# Fitting a helical minibinder to an antitoxin domain

A phenylalanine lies beside a proline in a loop of the target, an antitoxin Xre/MbcA/ParS-like toxin-binding domain-containing protein from Cyanophyceae. The rest of the site is mostly helical, and a 64-residue minibinder meets it with two helices of its own. Every structure and outcome here is a model's prediction, and none is an experimental measurement.

Target sequence: MARFTVQDEEKLRLLKSLDEEEQQKLMDILTKYSGLQDQKMDERADRLLERSFSPKERLELEFETLAQAFEYRRRLLSDTITASRVAEILGTSRQTPHDRVKAQTLLAVQDNGALRFPLWQFDPEGPDGVLRGFPAVLKALQFSDFAKLSWFVRPNPFLDGRTPKEALKQGDYEAVLQEAEAAGYGQN

Starting binder: MDELEYFKFLLERNLYILIGFRSALDSLDDSEKEFVEFATDEIAIDIHLNLRLFRFFRRRRRWR

Backbone model:
């Protein structure tokens, strides 16, 4: 009983956290992958890995990973604002938020064709209205915009368990920049 | 299972998923692709972080 219930409870919780559109999209993706993933995937995995995964194990891993990603992506969006709201906060024209995204002095992610700006990056006492040190860290990251957002809010053991966001707010600019430079795929 | 074998297991699981997601990416529509690419980026971040932690602890011999 107990040996499987924790994982099953996590899967059920995760599924319940998705709305109908998300569930349908997840199922559509999984259907496409199951139709493509027989012989060639096993051969490639066997060549690169010491272990193999059954088709059932693959489907379960893909489901869990995608469902967790859907839920996490939605959580990342929960504390974001529109470009219009950013322009109001910064006291600028409506175009300025877009220009600053292109210049990598503001972080935004796309959701349904609209830019969403994490609220936590703004600081009325900071240079140009953002946390001190933020643009340099943002420019050092070599990720997609959503992955950059994720990176800022993930606890980092090389920052003593703080998130990069927390460490920046505490004035640890150089430590966070060093981590951003290390977080690129070239750290390996 | 010791810590090294557990790290190997997690690394192999994550690499297996990454290979699977990338192999069919071009058959997805733009909306589906966006989510799979996000999931792929999250896995890549985890892999890189786990490798850094493994090297850090191995060098330090269970740091004090």
């Amino acid at each position: 009983m107990a040996r499987f219930t924790v994982q099953d409870e996590e899967k059920l919780r995760l599924l319940k956290s998705l709305d109908e559109e998300e569930q349908q999209k997840l199922m559509d993706i999984l259907t496409k992958y199951s139709g493509l993933q027989d012989q060639k995937m096993d051969e490639r995995a066997d060549r690169l890995l010491e272990r193999s995964f059954s088709p059932k194990e693959r489907l379960e891993l893909e489901f869990e990973t995608l469902a967790q990603a859907f839920e996490y992506r939605r959580r990342l969006l929960s504390d974001t604002i529109t470009a219009s709201r950013v322009a109001e906060i910064l006291g600028t024209s409506r175009q300025t938020p877009h220009d600053r995204v292109k210049a990598q002095t503001l972080l935004a992610v796309q959701d349904n064709g609209a830019l969403r700006f994490p609220l936590w990056q703004f600081d009325p006492e900071g240079p140009d209205g953002v946390l001190r040190g933020f643009p340099a860290v943002l420019k050092a990251l070599q990720f997609s915009d959503f992955a950059k957002l994720s990176w800022f809010v993930r606890p980092n053991p090389f920052l003593d368990g703080r998130t990069p966001k927390e460490a920046l707010k505490q004035g640890d600019y150089e430590a966070v920049l060093q981590e951003a430079e290390a977080a690129g795929y070239g750290q390996n | 299972m010791d810590e090294l074998e557990y790290f190997k297991f997690l690394l192999e699981r994550n690499l297996y998923i990454l290979i699977g997601f990338r192999s069919a990416l071009d058959s997805l529509d733009d909306s589906e692709k966006e989510f799979v690419e996000f999931a792929t980026d999250e896995i890549a971040i985890d892999i890189h972080l786990n490798l850094r932690l493994f090297r850090f602890f191995r060098r330090r011999r269970r740091w004090r």

Each mutant is made from the incumbent, the best design so far, and compared with it. Replacements are always in the binder.

## Helix 2 and the target's loop

What do S31P, E34K, L49P and L53F do together? They are expected to hurt badly, and the starting design stays. The mutant has no reliable placement on the target. In the incumbent, S31 hydrogen-bonds to target K25, E34 pairs with target R73, and L49 and L53 lie against target P157 and F158. A proline within helix 2 and a charge reversal are plausible causes, but their effects cannot be separated.

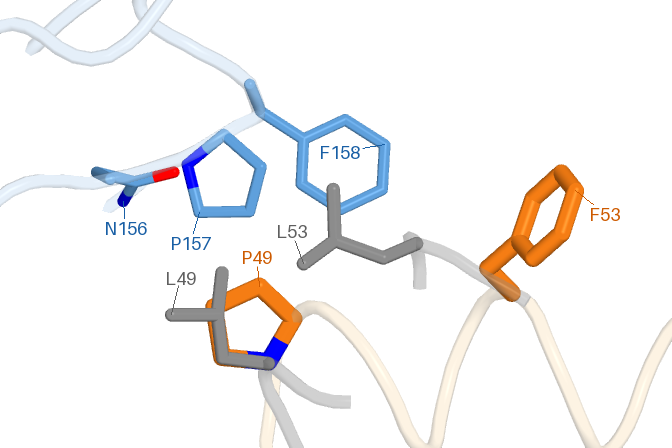
L49P and L53F near target N156, P157 and F158, with old side chains gray, new ones orange and target residues blue. In every panel, a dashed line is a polar contact in that particular model; the text follows the consensus of the predictions, so the two can differ.

## Along helix 1

How does I17L fare? It is expected to help, and this mutant becomes the incumbent. Isoleucine rests on target L61 and T65, while leucine rests on L61 and E62. Elsewhere, binder L49 loses touch with target P157. Leucine may suit the helix better because it branches farther from the backbone, though the contacts show no clear gain.

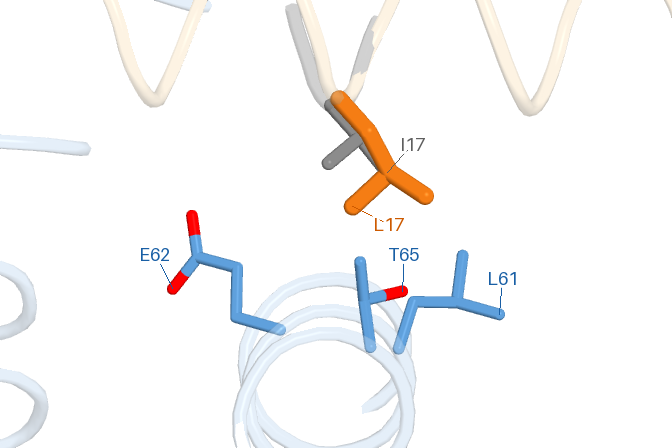
I17L with target L61, E62 and T65.

What about S27G, at the end of helix 1? It is expected to make little difference and is not kept. Serine and glycine both only graze target K32 and L36, so there seems little to lose.

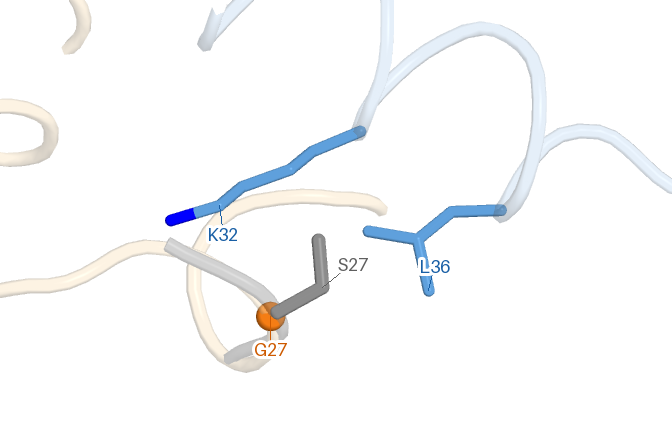
S27G with target K32 and L36.

## The far end of helix 2

What follows from R52D? It is expected to hurt and is dropped. Arginine lays its long side chain on target F158 and forms a salt bridge with target E179, whereas aspartate makes no lasting contact. It is probably too short for the ring, and its charge is unsuited to the glutamate.

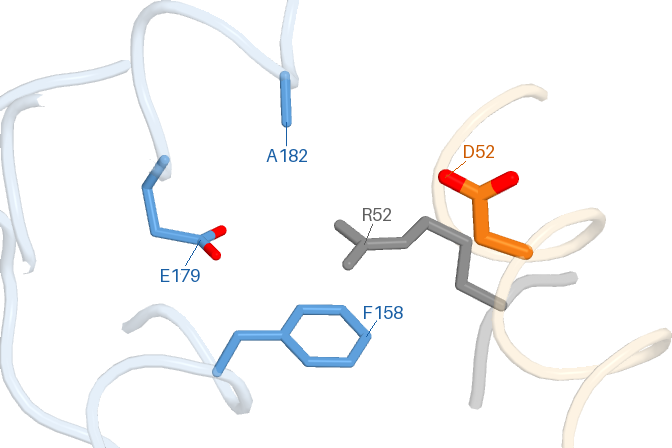
R52D with target F158, E179 and A182.

## The middle of helix 1

How does I19L compare? It is expected to be roughly neutral, so isoleucine stays. Isoleucine touches target R44 and L48, and leucine keeps only R44. Helix 2 gains contacts, including binder I45 with target A147, but binder E34 approaches the like-charged target D111. Either hydrophobic side chain seems adequate.

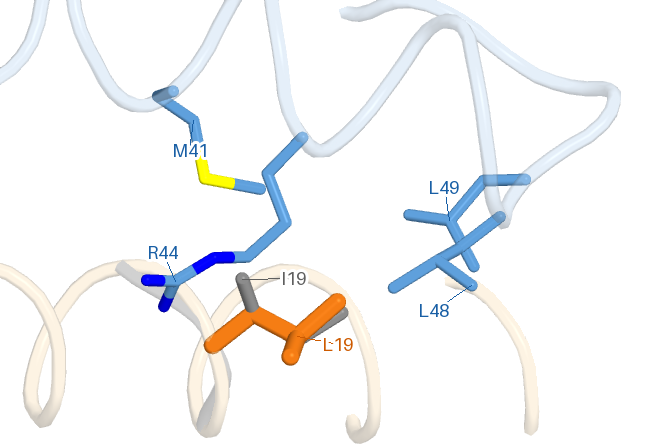
I19L with target M41, R44, L48 and L49.

And I19D at the same position? It is expected to hurt and is set aside. Aspartate keeps both neighbors and adds a salt bridge to target R44. However, binder L15 leaves target L49, and binder F21 loses its backbone hydrogen bond to target Y33. The ion pair may not repay the cost of placing a charge against a leucine.

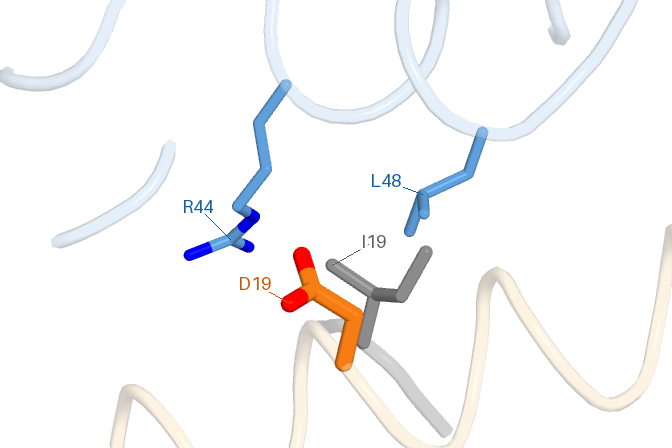
I19D with target R44 and L48.

## The start of helix 2

What does shortening a side chain with E32D do? It is expected to hurt, so glutamate remains. Glutamate lies against target I29 and K32 and pairs with the latter, despite sitting near target D28. Aspartate keeps I29 and bridges to both target K25 and K32, but neither it nor binder L28 now nestles against K32. That lost packing may outweigh the extra salt bridge.

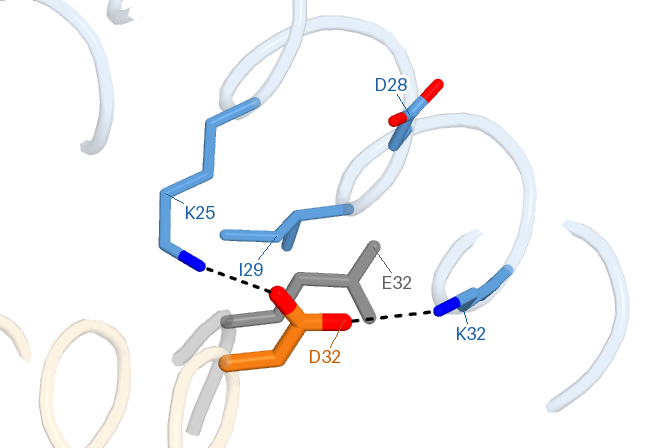
E32D with target K25, D28, I29 and K32.

## Helix 1 and the tail of helix 2

What is the effect of Y16R? No real change is expected, and tyrosine stays. Tyrosine covers target M41, A45, L49, F53 and R58, hydrogen-bonding to the last. Arginine keeps this packing except for M41 and pairs with target D42 and D46, but brings its positive charge near target R58. The gains and losses appear to cancel.

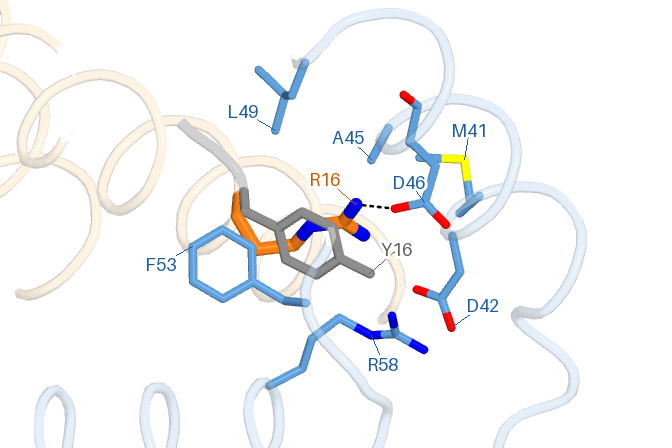
Y16R with target M41, D42, A45, D46, L49, F53 and R58.

How do L10D, N14R, G20N and F56R fare as a set? They are expected to help, and all four pass into the new incumbent. Positions 10 and 14 make no lasting target contact before or after. G20 only skims target Y33 and M41, whereas N20 hydrogen-bonds to target E62. R56 reaches target F158, which the old phenylalanine did not steadily touch. Binder Y16 also switches its hydrogen bond from target R58 to E62. No single replacement can take the credit.

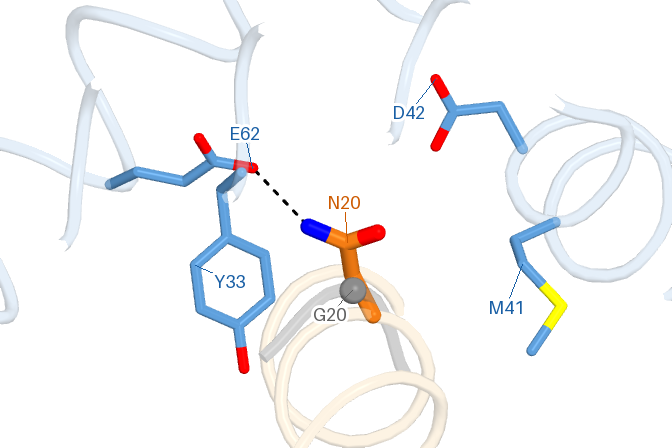
G20N with target Y33, M41, D42 and E62.

What happens with R56H? It is expected neither to help nor to hurt, and arginine is retained. Histidine only brushes target F158, and binder D41 loses its packing with target F143. Close contact from position 56 therefore seems dispensable.

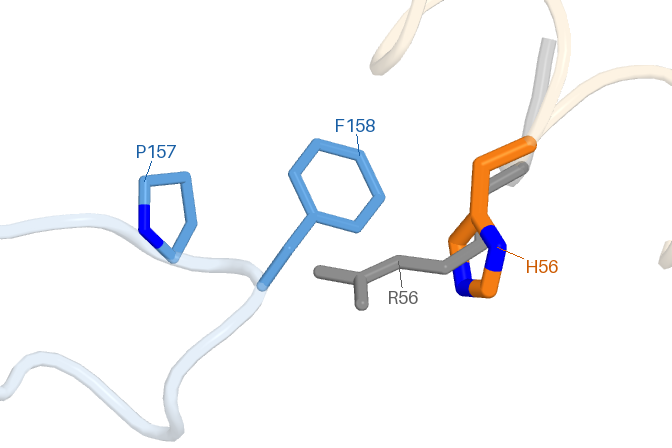
R56H with target P157 and F158.

## Across both helices

What comes of L17M, L25W, F35D and R56F together? They are expected to hurt greatly, and none is kept. L17, which in this incumbent touches target L61, E62 and T65, loses T65 as methionine. Position 25 only grazes target Y33 either way, and F56 gives up target F158. F35 lies against target K25, F70 and R73, while D35 keeps F70 and forms salt bridges with the other two. Exchanging that ring for a charge could be costly, but it is not tested alone.

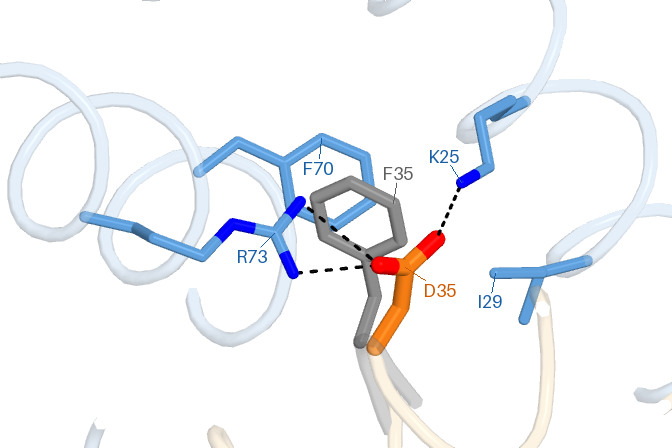
F35D with target K25, I29, F70 and R73.

How about combining E12I, E34Q, I43D and L53K? This is expected to hurt severely, and the incumbent stands. The mutant's position on the target is too uncertain to read contacts from. It removes the like-charge pairing of E12 with target E50, but also the charge with which E34 pairs with target R73. Charged residues replace I43, against target T65, and L53, against target P157 and F158. Losing these hydrophobic side chains may matter, though the blame cannot be assigned.

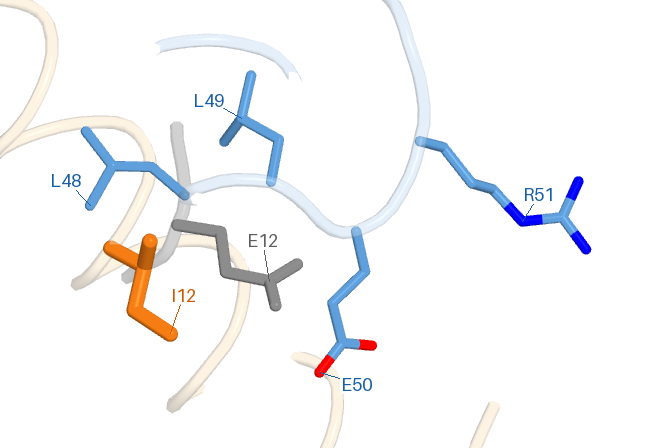
E12I with target L48, L49, E50 and R51.

## The middle of helix 2

What does A39I do? It is expected to help and joins the incumbent. Alanine scarcely reaches target L66 and A69, while isoleucine settles against both. Filling this hydrophobic space probably outweighs the contacts lost by binder F38, with target A69 and R73, and by binder L17, with target T65.

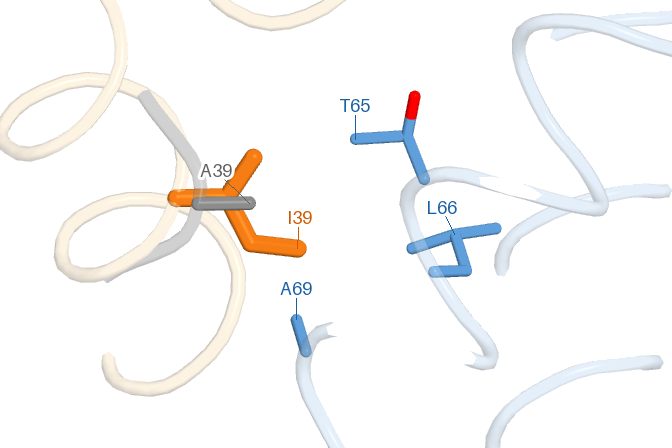
A39I with target T65, L66 and A69.

## The connecting loop and helix 1

How does L28I fare in the loop between the helices? It is expected to hurt, so leucine stays. Leucine rests on target Y33, but isoleucine holds no lasting contact. Binder N20 picks up Y33, while binder S31 loses its hydrogen bond to target K25. Branching next to the backbone may fit this loop poorly.

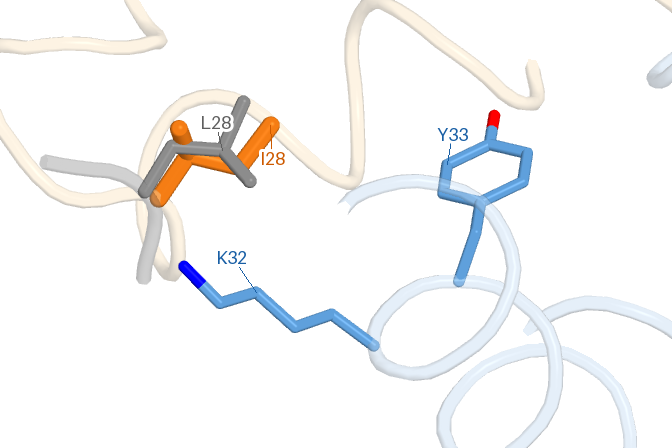
L28I with target K32 and Y33.

What is the result of S23A? It is expected to leave things much as they are and is not adopted. Both side chains touch target M41, suggesting that the hydroxyl adds little. New contacts elsewhere, such as binder R13 with target F53, bring no clear benefit.

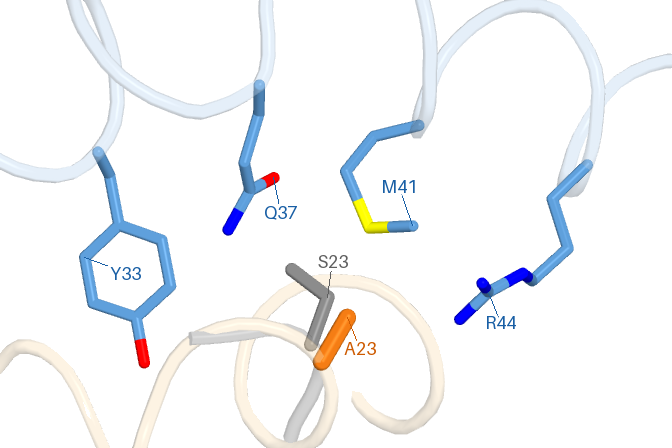
S23A with target Y33, Q37, M41 and R44.

What does Y16G do? It is expected to hurt and is discarded. Tyrosine now lies on target F53 and R58 and hydrogen-bonds to target E62. Glycine only skims target A45, L48 and L49, and binder F9 and L15 lose their hold on target R51 and L49, respectively. Since arginine is tolerated, a long side chain seems more important here than the ring itself.

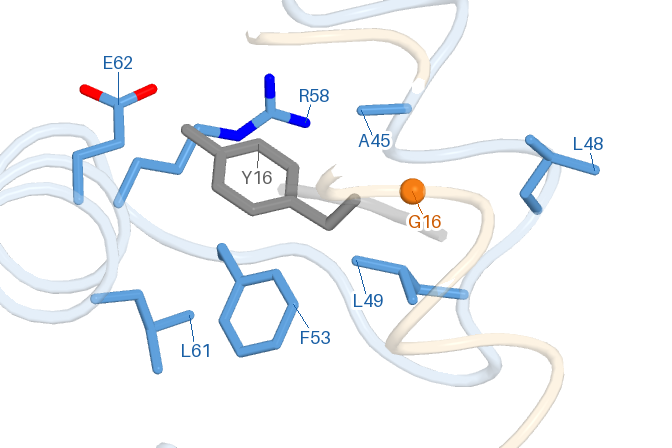
Y16G with target A45, L48, L49, F53, R58, L61 and E62.

## What this target wants

The best design carries L10D, N14R, I17L, G20N, A39I and F56R. It is predicted to be far better than the start, with a confidently modelled interface.

Final binder: MDELEYFKFDLERRLYLLINFRSALDSLDDSEKEFVEFITDEIAIDIHLNLRLFRRFRRRRRWR

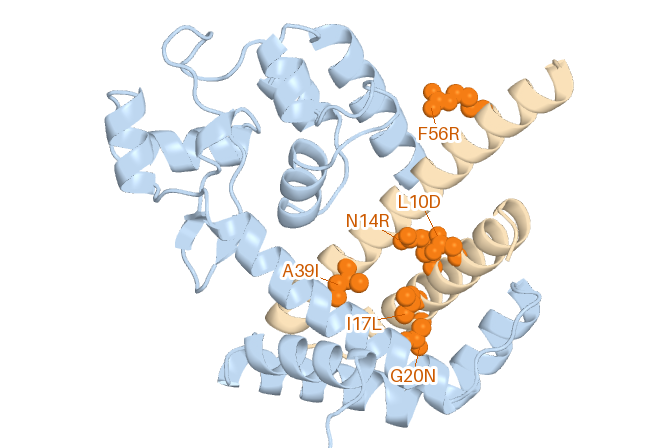
The final complex, with the target pale blue, the binder pale orange and side chains that differ from the start as orange spheres.

On helix 1, the predictions favor a large side chain at 16 against target F53 and R58, leucine at 17 against target L61, and a hydrophobic residue at 19. Binder F21 and N20 meet target E62 in the model, though neither is tested alone. In the loop, leucine at 28 is favored for reaching target Y33.

On helix 2, they favor glutamate over aspartate at 32, isoleucine at 39 against target L66 and A69, and arginine at 52 spanning target F158 and E179. The model also keeps binder F35 on target F70, F38 on target Y72 and F146, and L49 and L53 on target P157 and F158. Binder E42 and D46 pair with target R154. Positions 23, 27 and 56 tolerate the alternatives tried.

The predictions argue against glycine at 16 and aspartate at 19, 32 or 52. Less directly, they warn against prolines in helix 2 and charges in place of its hydrophobic contacts. On this surface, an added salt bridge is not expected to make up for lost packing.